Reading a nanobody's interface with a RelE/ParE family toxin

The surface this nanobody covers is mostly helical, with hydrophobic side chains lying among charged and polar ones. It belongs to a type II toxin-antitoxin system RelE/ParE family toxin from Shewanella algae. All structures here are models, and every verdict on binding is computed from them, not measured.

The target sequence is: MNMNYSVVWEDDGVSDRLQHIEHLFENAGEAVAVKANNKVSSATDLLSASPYMGVGWSGKGRRLNIPALKISLFYSVDDEMKEVRISRMLHNSIRL

The starting nanobody is: EVQLVESGGGLVQAGGSLRLSCVASGITSDDYFLAWYRQPPGNERDWVATISTRRAFYADSVKGRFTVSRDNAKNTLYLQMNSLEPEDTATYYCWDFFNNIWGQGTLVTVSS

Modelled complex:
Amino acid sequence: MNMNYSVVWEDDGVSDRLQHIEHLFENAGEAVAVKANNKVSSATDLLSASPYMGVGWSGKGRRLNIPALKISLFYSVDDEMKEVRISRMLHNSIRL
Amino acid sequence: EVQLVESGGGLVQAGGSLRLSCVASGITSDDYFLAWYRQPPGNERDWVATISTRRAFYADSVKGRFTVSRDNAKNTLYLQMNSLEPEDTATYYCWDFFNNIWGQGTLVTVSS
Repeated sequence: MNMNYSVVWEDDGVSDRLQHIEHLFENAGEAVAVKANNKVSSATDLLSASPYMGVGWSGKGRRLNIPALKISLFYSVDDEMKEVRISRMLHNSIRL
Repeated sequence: EVQLVESGGGLVQAGGSLRLSCVASGITSDDYFLAWYRQPPGNERDWVATISTRRAFYADSVKGRFTVSRDNAKNTLYLQMNSLEPEDTATYYCWDFFNNIWGQGTLVTVSS
């Protein structure tokens, strides 16, 4: 039986996600904001099942691109706790 | 696991007011987009209002009449509905946007 990892949003990741979705509510409306959030949720569901599907990015950090949103999730994998920890969610044009 | 329980629905005359509550129980997130949706009889579920930690957003059909608010100390989301119209008749659902969790709904009937 395969075991899924828990997805944990760290404070900066939560703030990034909040800011992104608020922007969509204000500028594009509910339908667009909900659709975007669903794509984020689908991406984290994939990470829950396949924590290493993203690419290596910095040190032990990993990056998963969500092309439809032009956004990347930055995360780490804690195999001991079976957690995928989302540290940031940033538009692909933003340099870290 | 988070569970959402709506209450406050009932029968009210047109022009009246009603306040709905949605209490989150179990393990709750410190960060939320919480929303109200409604499903009129025989129709699809429609968005009503959404509140984040700092902002509220409303469907055009309810702006100026409905106010969403939250009491984080009580893990409770409110919907104040004023100047109710028969078209507001629906089952009202609370939704945790980030966790994709729905309440079971509370029925509001607005009679003419």

Numbering runs sequentially along each chain, with no antibody scheme. Each design is built from and compared with the reference, the best design so far.

The binder's Phe33 in CDR1 lies against the target's Leu18, Ile21, Glu22 and Phe25, while Thr53 in CDR2 grazes Leu18. If we change phenylalanine 33 to alanine and threonine 53 to arginine, should we expect improvement? Yes, predicted binding improves, and this design becomes the reference. Ala33 only brushes Leu18, and Arg53 lightly reaches the target's Ser15, Leu18 and Glu22. These sparse contacts do not explain the gain, and neither replacement can take the credit alone.

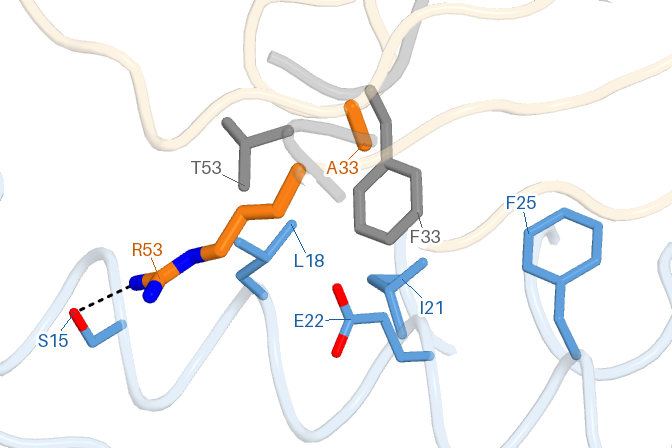
Phenylalanine 33 to alanine and threonine 53 to arginine, with old side chains gray, new ones orange, and the target's Ser15, Leu18, Ile21, Glu22 and Phe25 blue. In every panel, a dashed line is a polar contact in that particular model; some don't hold up in repeat predictions, and the text doesn't count them.

Ser29 in CDR1 has no lasting contact with the target, whereas Ser52 in CDR2 touches its Leu18 and hydrogen-bonds to its Glu22. True or false: changing serine 29 to phenylalanine and serine 52 to threonine weakens predicted binding. False, it strengthens it, and both replacements join the reference. Phe29 stays off the target, Thr52 keeps the hydrogen bond, and the binder's Phe98 gains contact with the target's Val14. Threonine may steady the loop while preserving the hydroxyl, though its effect is not isolated.

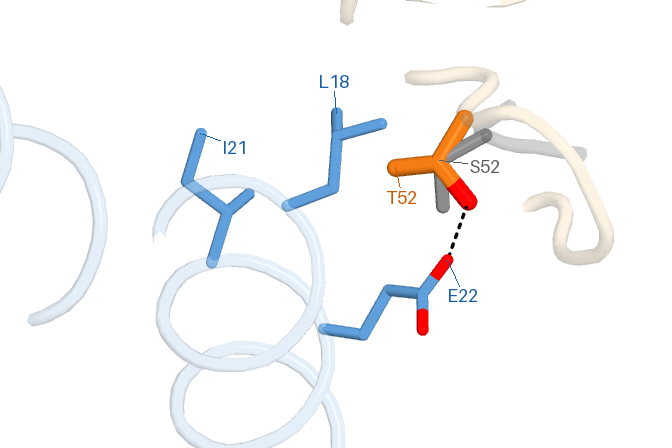
Serine 52 to threonine, beside the target's Leu18, Ile21 and Glu22.

Asp31 in CDR1 sits near the target's Asp11. Would you classify aspartate 31 to leucine as enhancing, reducing or neutral for predicted affinity? It is enhancing, and the reference now includes it. Leu31 makes no persistent contact itself, but the binder's Tyr32 settles against the target's Val14 and Leu18, and Thr52 regains Leu18. Removing the repulsion between neighboring negative charges probably lets the loop sit more comfortably.

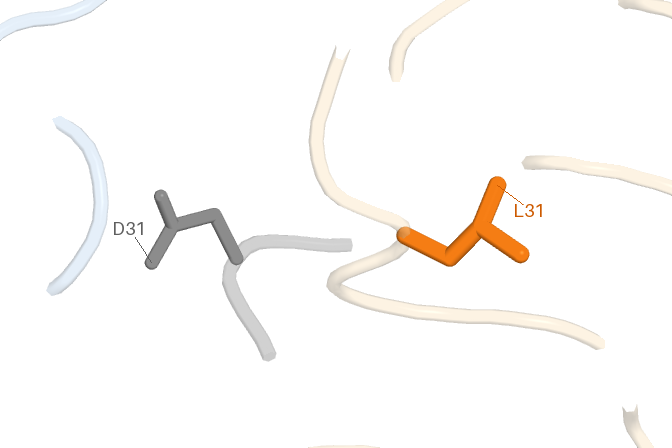
Aspartate 31 to leucine, with the old binder laid onto the new pose and no target residue near enough to draw.

Phe98 in CDR3 rests against the target's Trp9, Val14, Arg17 and Leu18. If we change phenylalanine 98 to glutamate, should the binder improve? No, expect a large decline, so the reference stays. Glu98 only skims the target's Trp9, Arg17 and Ser41, and the binder's Tyr32 shifts from Val14 toward Arg17 and Ile21. A nearby arginine might seem to invite an acid, but this largely hydrophobic patch appears to prefer a nonpolar ring.

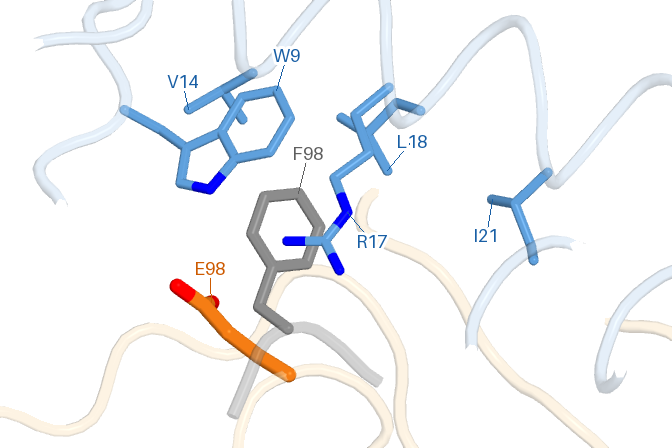
Phenylalanine 98 to glutamate, among the target's Trp9, Val14, Arg17, Leu18 and Ile21.

Phe57 in CDR2 covers the target's Glu22, Phe25 and Glu26, while Phe98 occupies the patch around Trp9. True or false: phenylalanine 57 to methionine with phenylalanine 98 to tyrosine weakens predicted binding. True, by a wide margin, and neither is kept. Met57 retains only the target's Phe25, and Tyr98 only its Arg17. Methionine lacks a flat face, and tyrosine's hydroxyl may fit poorly among nonpolar groups, but either could account for the loss.

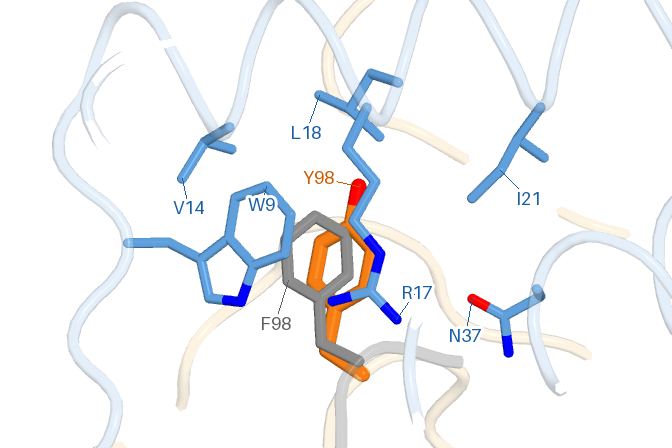
Phenylalanine 98 to tyrosine, with the target's Trp9, Val14, Arg17, Leu18, Ile21 and Asn37.

Next to Phe98 and its patch, Phe97 contacts the target's Ile21, Phe25, Val34 and Asn37, and its backbone hydrogen-bonds to Arg17 and Asn37. How would you classify phenylalanine 97 to threonine with phenylalanine 98 to glutamine? The pair sharply reduces predicted affinity and is dropped. Thr97 keeps just the backbone bond to Asn37, and Gln98 touches only Arg17. Losing both rings probably strips CDR3 of much of its hydrophobic grip.

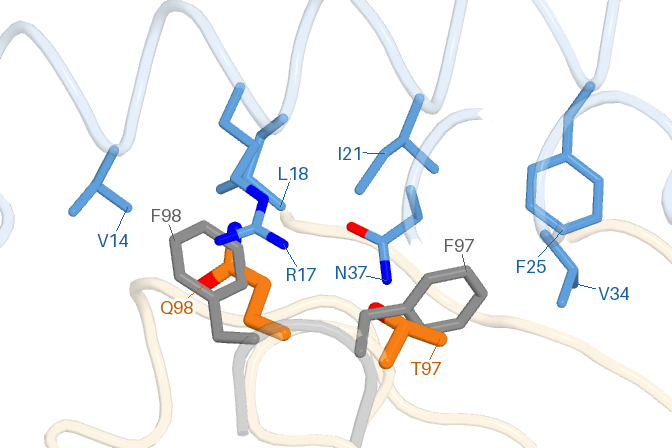
Phenylalanine 97 to threonine and phenylalanine 98 to glutamine, facing the target's Val14, Arg17, Leu18, Ile21, Phe25, Val34 and Asn37.

Tyr32 in CDR1 leans on the target's Val14 and Leu18, and Phe57 on its Glu22, Phe25 and Glu26. Should tyrosine 32 to proline with phenylalanine 57 to tyrosine improve the binder? No, expect no meaningful change, so the reference stands. Pro32 preserves the hydrophobic contacts. Tyr57 leaves Glu22 but holds Phe25 and hydrogen-bonds to Glu26, while the binder's Arg55 loses Glu22 and Phe98 loses Leu18. The new bond may offset those losses.

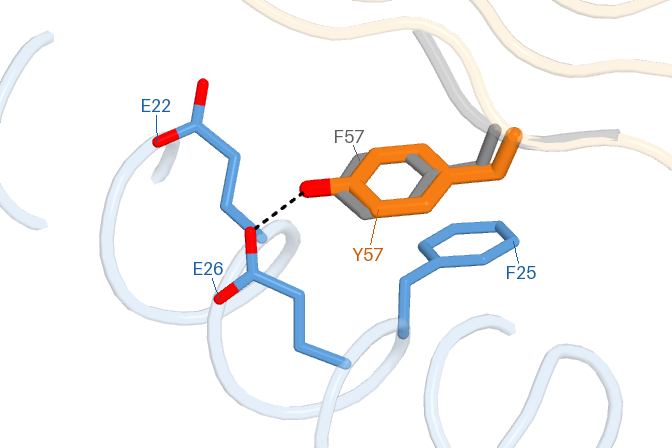
Phenylalanine 57 to tyrosine, beside the target's Glu22, Phe25 and Glu26.

Arg55 in CDR2 touches the target's Glu22 and forms a salt bridge with its Glu26. True or false: arginine 55 to histidine makes a weaker binder in the model. True, and the arginine stays. His55 still meets Glu22, but the salt bridge disappears. Histidine is shorter and usually uncharged, which likely makes it a poor partner for this acidic stretch of helix.

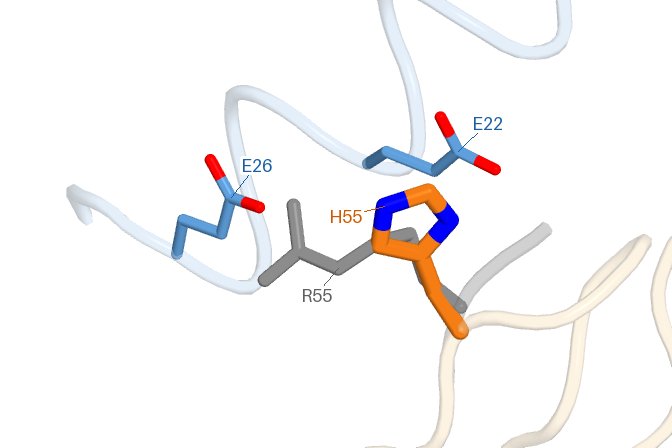
Arginine 55 to histidine, near the target's Glu22 and Glu26.

Return to Tyr32, on the target's Val14 and Leu18, and Phe57, on its Glu22, Phe25 and Glu26. Is tyrosine 32 to valine with phenylalanine 57 to leucine enhancing, reducing or neutral? It greatly reduces predicted affinity, and both are set aside. Val32 comes away from the target, and Leu57 reaches only Phe25. Hydrophobicity alone may not substitute for a broad ring at 57, although two sites change at once.

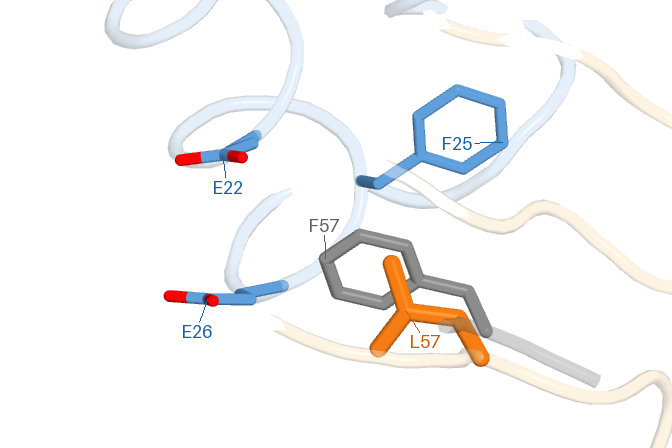
Phenylalanine 57 to leucine, with the target's Glu22, Phe25 and Glu26.

If we change only tyrosine 32 to threonine, replacing the ring that meets the target's Val14 and Leu18, should we expect improvement? No, predicted binding is about the same, and the reference is unchanged. Thr32 merely grazes Leu18, and the binder's Phe98 loses the target's Trp9 and Val14. The binder's Leu31 picks up Val14, perhaps compensating. Evidently position 32 can do without an aromatic ring in the model.

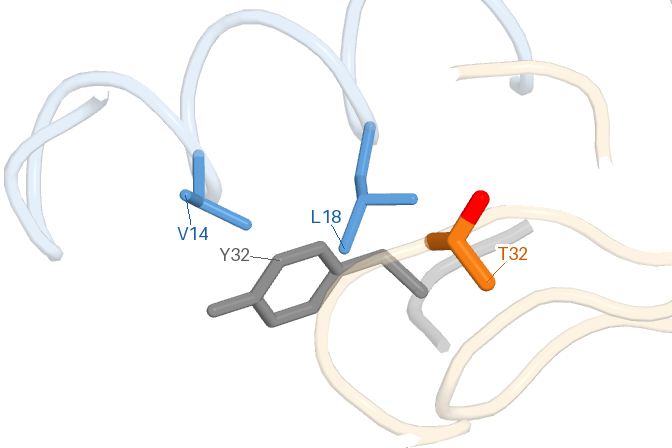
Tyrosine 32 to threonine, near the target's Val14 and Leu18.

Thr50 in CDR2 touches the target's Phe25, and Phe98 spans its Trp9, Val14, Arg17 and Leu18. True or false: threonine 50 to serine with phenylalanine 98 to asparagine weakens predicted binding. True, severely, and neither is carried forward. Ser50 maintains the Phe25 contact, whereas Asn98 hardly reaches even Arg17. That points toward the small polar residue at 98, though serine is not tested alone.

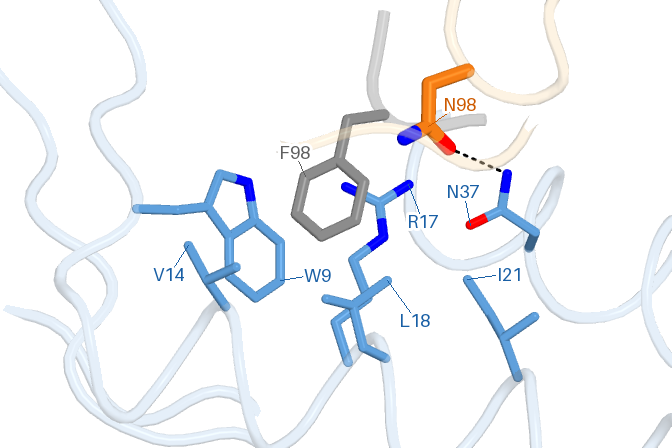
Phenylalanine 98 to asparagine, among the target's Trp9, Val14, Arg17, Leu18, Ile21 and Asn37.

How would you classify phenylalanine 98 to aspartate, alone, at that same patch? It strongly reduces predicted affinity, so Phe98 remains. Asp98 has only faint contact with the target's Arg17 and forms no salt bridge. As with glutamate, the likely cost is trading hydrophobic coverage for a charged group that prefers water.

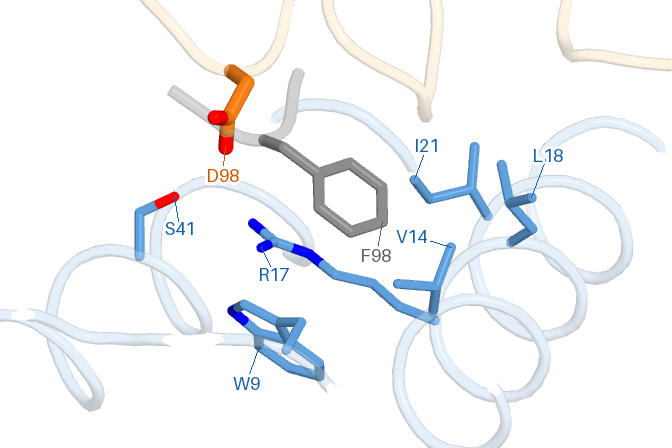
Phenylalanine 98 to aspartate, with the target's Trp9, Val14, Arg17, Leu18, Ile21 and Ser41.

Thr52 touches the target's Leu18 and hydrogen-bonds to its Glu22, close to where Phe57 covers Glu22, Phe25 and Glu26. Should threonine 52 to valine with phenylalanine 57 to valine improve the binder? No, expect a steep decline, and the reference holds. Val52 has threonine's shape and keeps its neighbors but cannot make the hydrogen bond, while Val57 retains only Phe25. The binder's Arg53 gains a salt bridge with Glu22, apparently too little to make up for these losses.

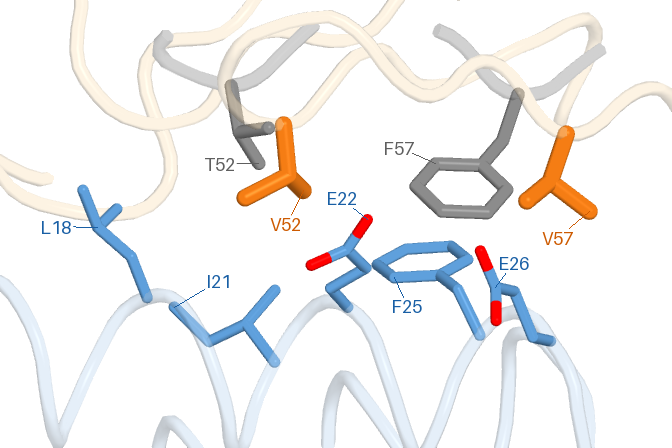
Threonine 52 to valine and phenylalanine 57 to valine, beside the target's Leu18, Ile21, Glu22, Phe25 and Glu26.

Tyr32 contacts the target's Val14 and Leu18, and Arg55 pairs with its Glu26. True or false: tyrosine 32 to isoleucine with arginine 55 to tyrosine weakens predicted binding. True, and both are discarded. Ile32 just brushes Leu18, and Tyr55 touches the target's Glu22 without replacing the salt bridge. This fits the histidine result, though isoleucine may contribute too.

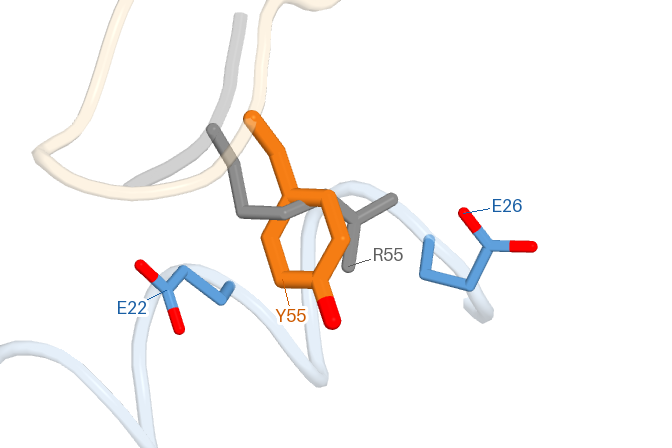
Arginine 55 to tyrosine, near the target's Glu22 and Glu26.

Is tyrosine 32 to valine by itself, opposite the target's Val14 and Leu18, enhancing, reducing or neutral? It reduces predicted affinity and is not kept. Val32 skims Leu18, while the binder's Phe97 loses the target's Ile21 and Phe98 loses its Trp9. Threonine sheds similar contacts without a penalty, so contacts do not clearly explain the difference. The decline is milder than when Leu57 accompanies valine, suggesting that Leu57 carries its own cost.

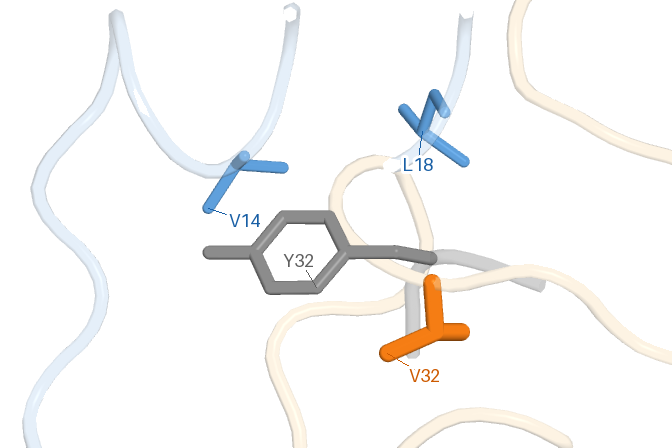
Tyrosine 32 to valine, with the target's Val14 and Leu18.

Arg53 in CDR2 has no consistent target contact in the reference. If we change arginine 53 to glutamate, should we expect improvement? No, predicted binding hardly shifts, and the arginine is retained. Glu53 only grazes the target's Leu18. Tolerating a charge reversal suggests that this position contributes little directly.

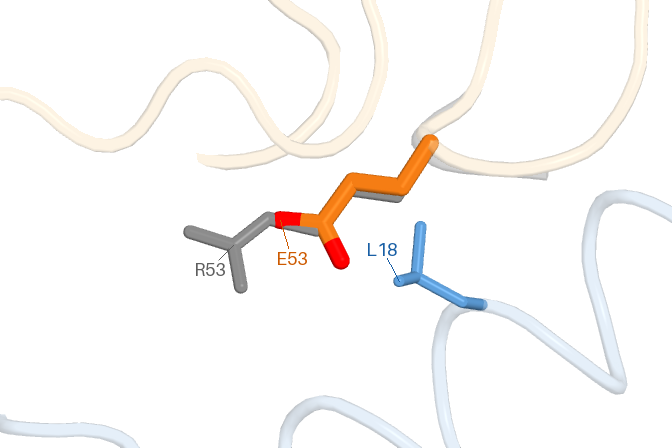
Arginine 53 to glutamate, near the target's Leu18.

The best design overall is the third, carrying Phe29, Leu31, Ala33, Thr52 and Arg53. It is predicted to bind far better than the start, with a confidently modeled interface.

Its sequence is: EVQLVESGGGLVQAGGSLRLSCVASGITFDLYALAWYRQPPGNERDWVATITRRRAFYADSVKGRFTVSRDNAKNTLYLQMNSLEPEDTATYYCWDFFNNIWGQGTLVTVSS

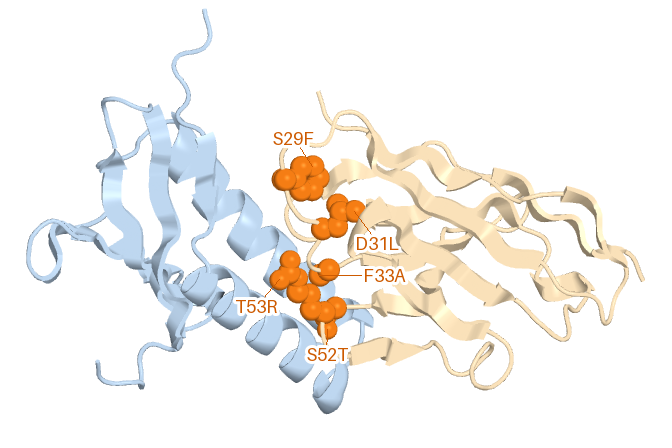
The final complex, with the target pale blue, the binder pale orange, and side chains that differ from the start as orange spheres.

The predictions favor a binder that covers the target's hydrophobic surface with rings and meets its glutamates with polar partners. Phenylalanine suits position 98, against the target's Trp9, Val14, Arg17 and Leu18. Phe97 covers the target's Ile21, Phe25 and Val34, though it is never replaced alone. Position 57 appears to need an aromatic ring over the target's Phe25, position 55 an arginine for its Glu26, and position 52 probably a hydroxyl for its Glu22.

Other binder contacts go untested: Arg54 with the target's Glu22, Trp95 with Val34, framework Tyr37 with Glu30, and framework Trp47 with Phe25 and Glu30. Position 53 accepts either charge, and 32 tolerates threonine but not valine. The models argue against an acid at 31 near the target's Asp11, charged or polar replacements at 98, nonaromatic side chains at 57, and giving up the salt bridge at 55.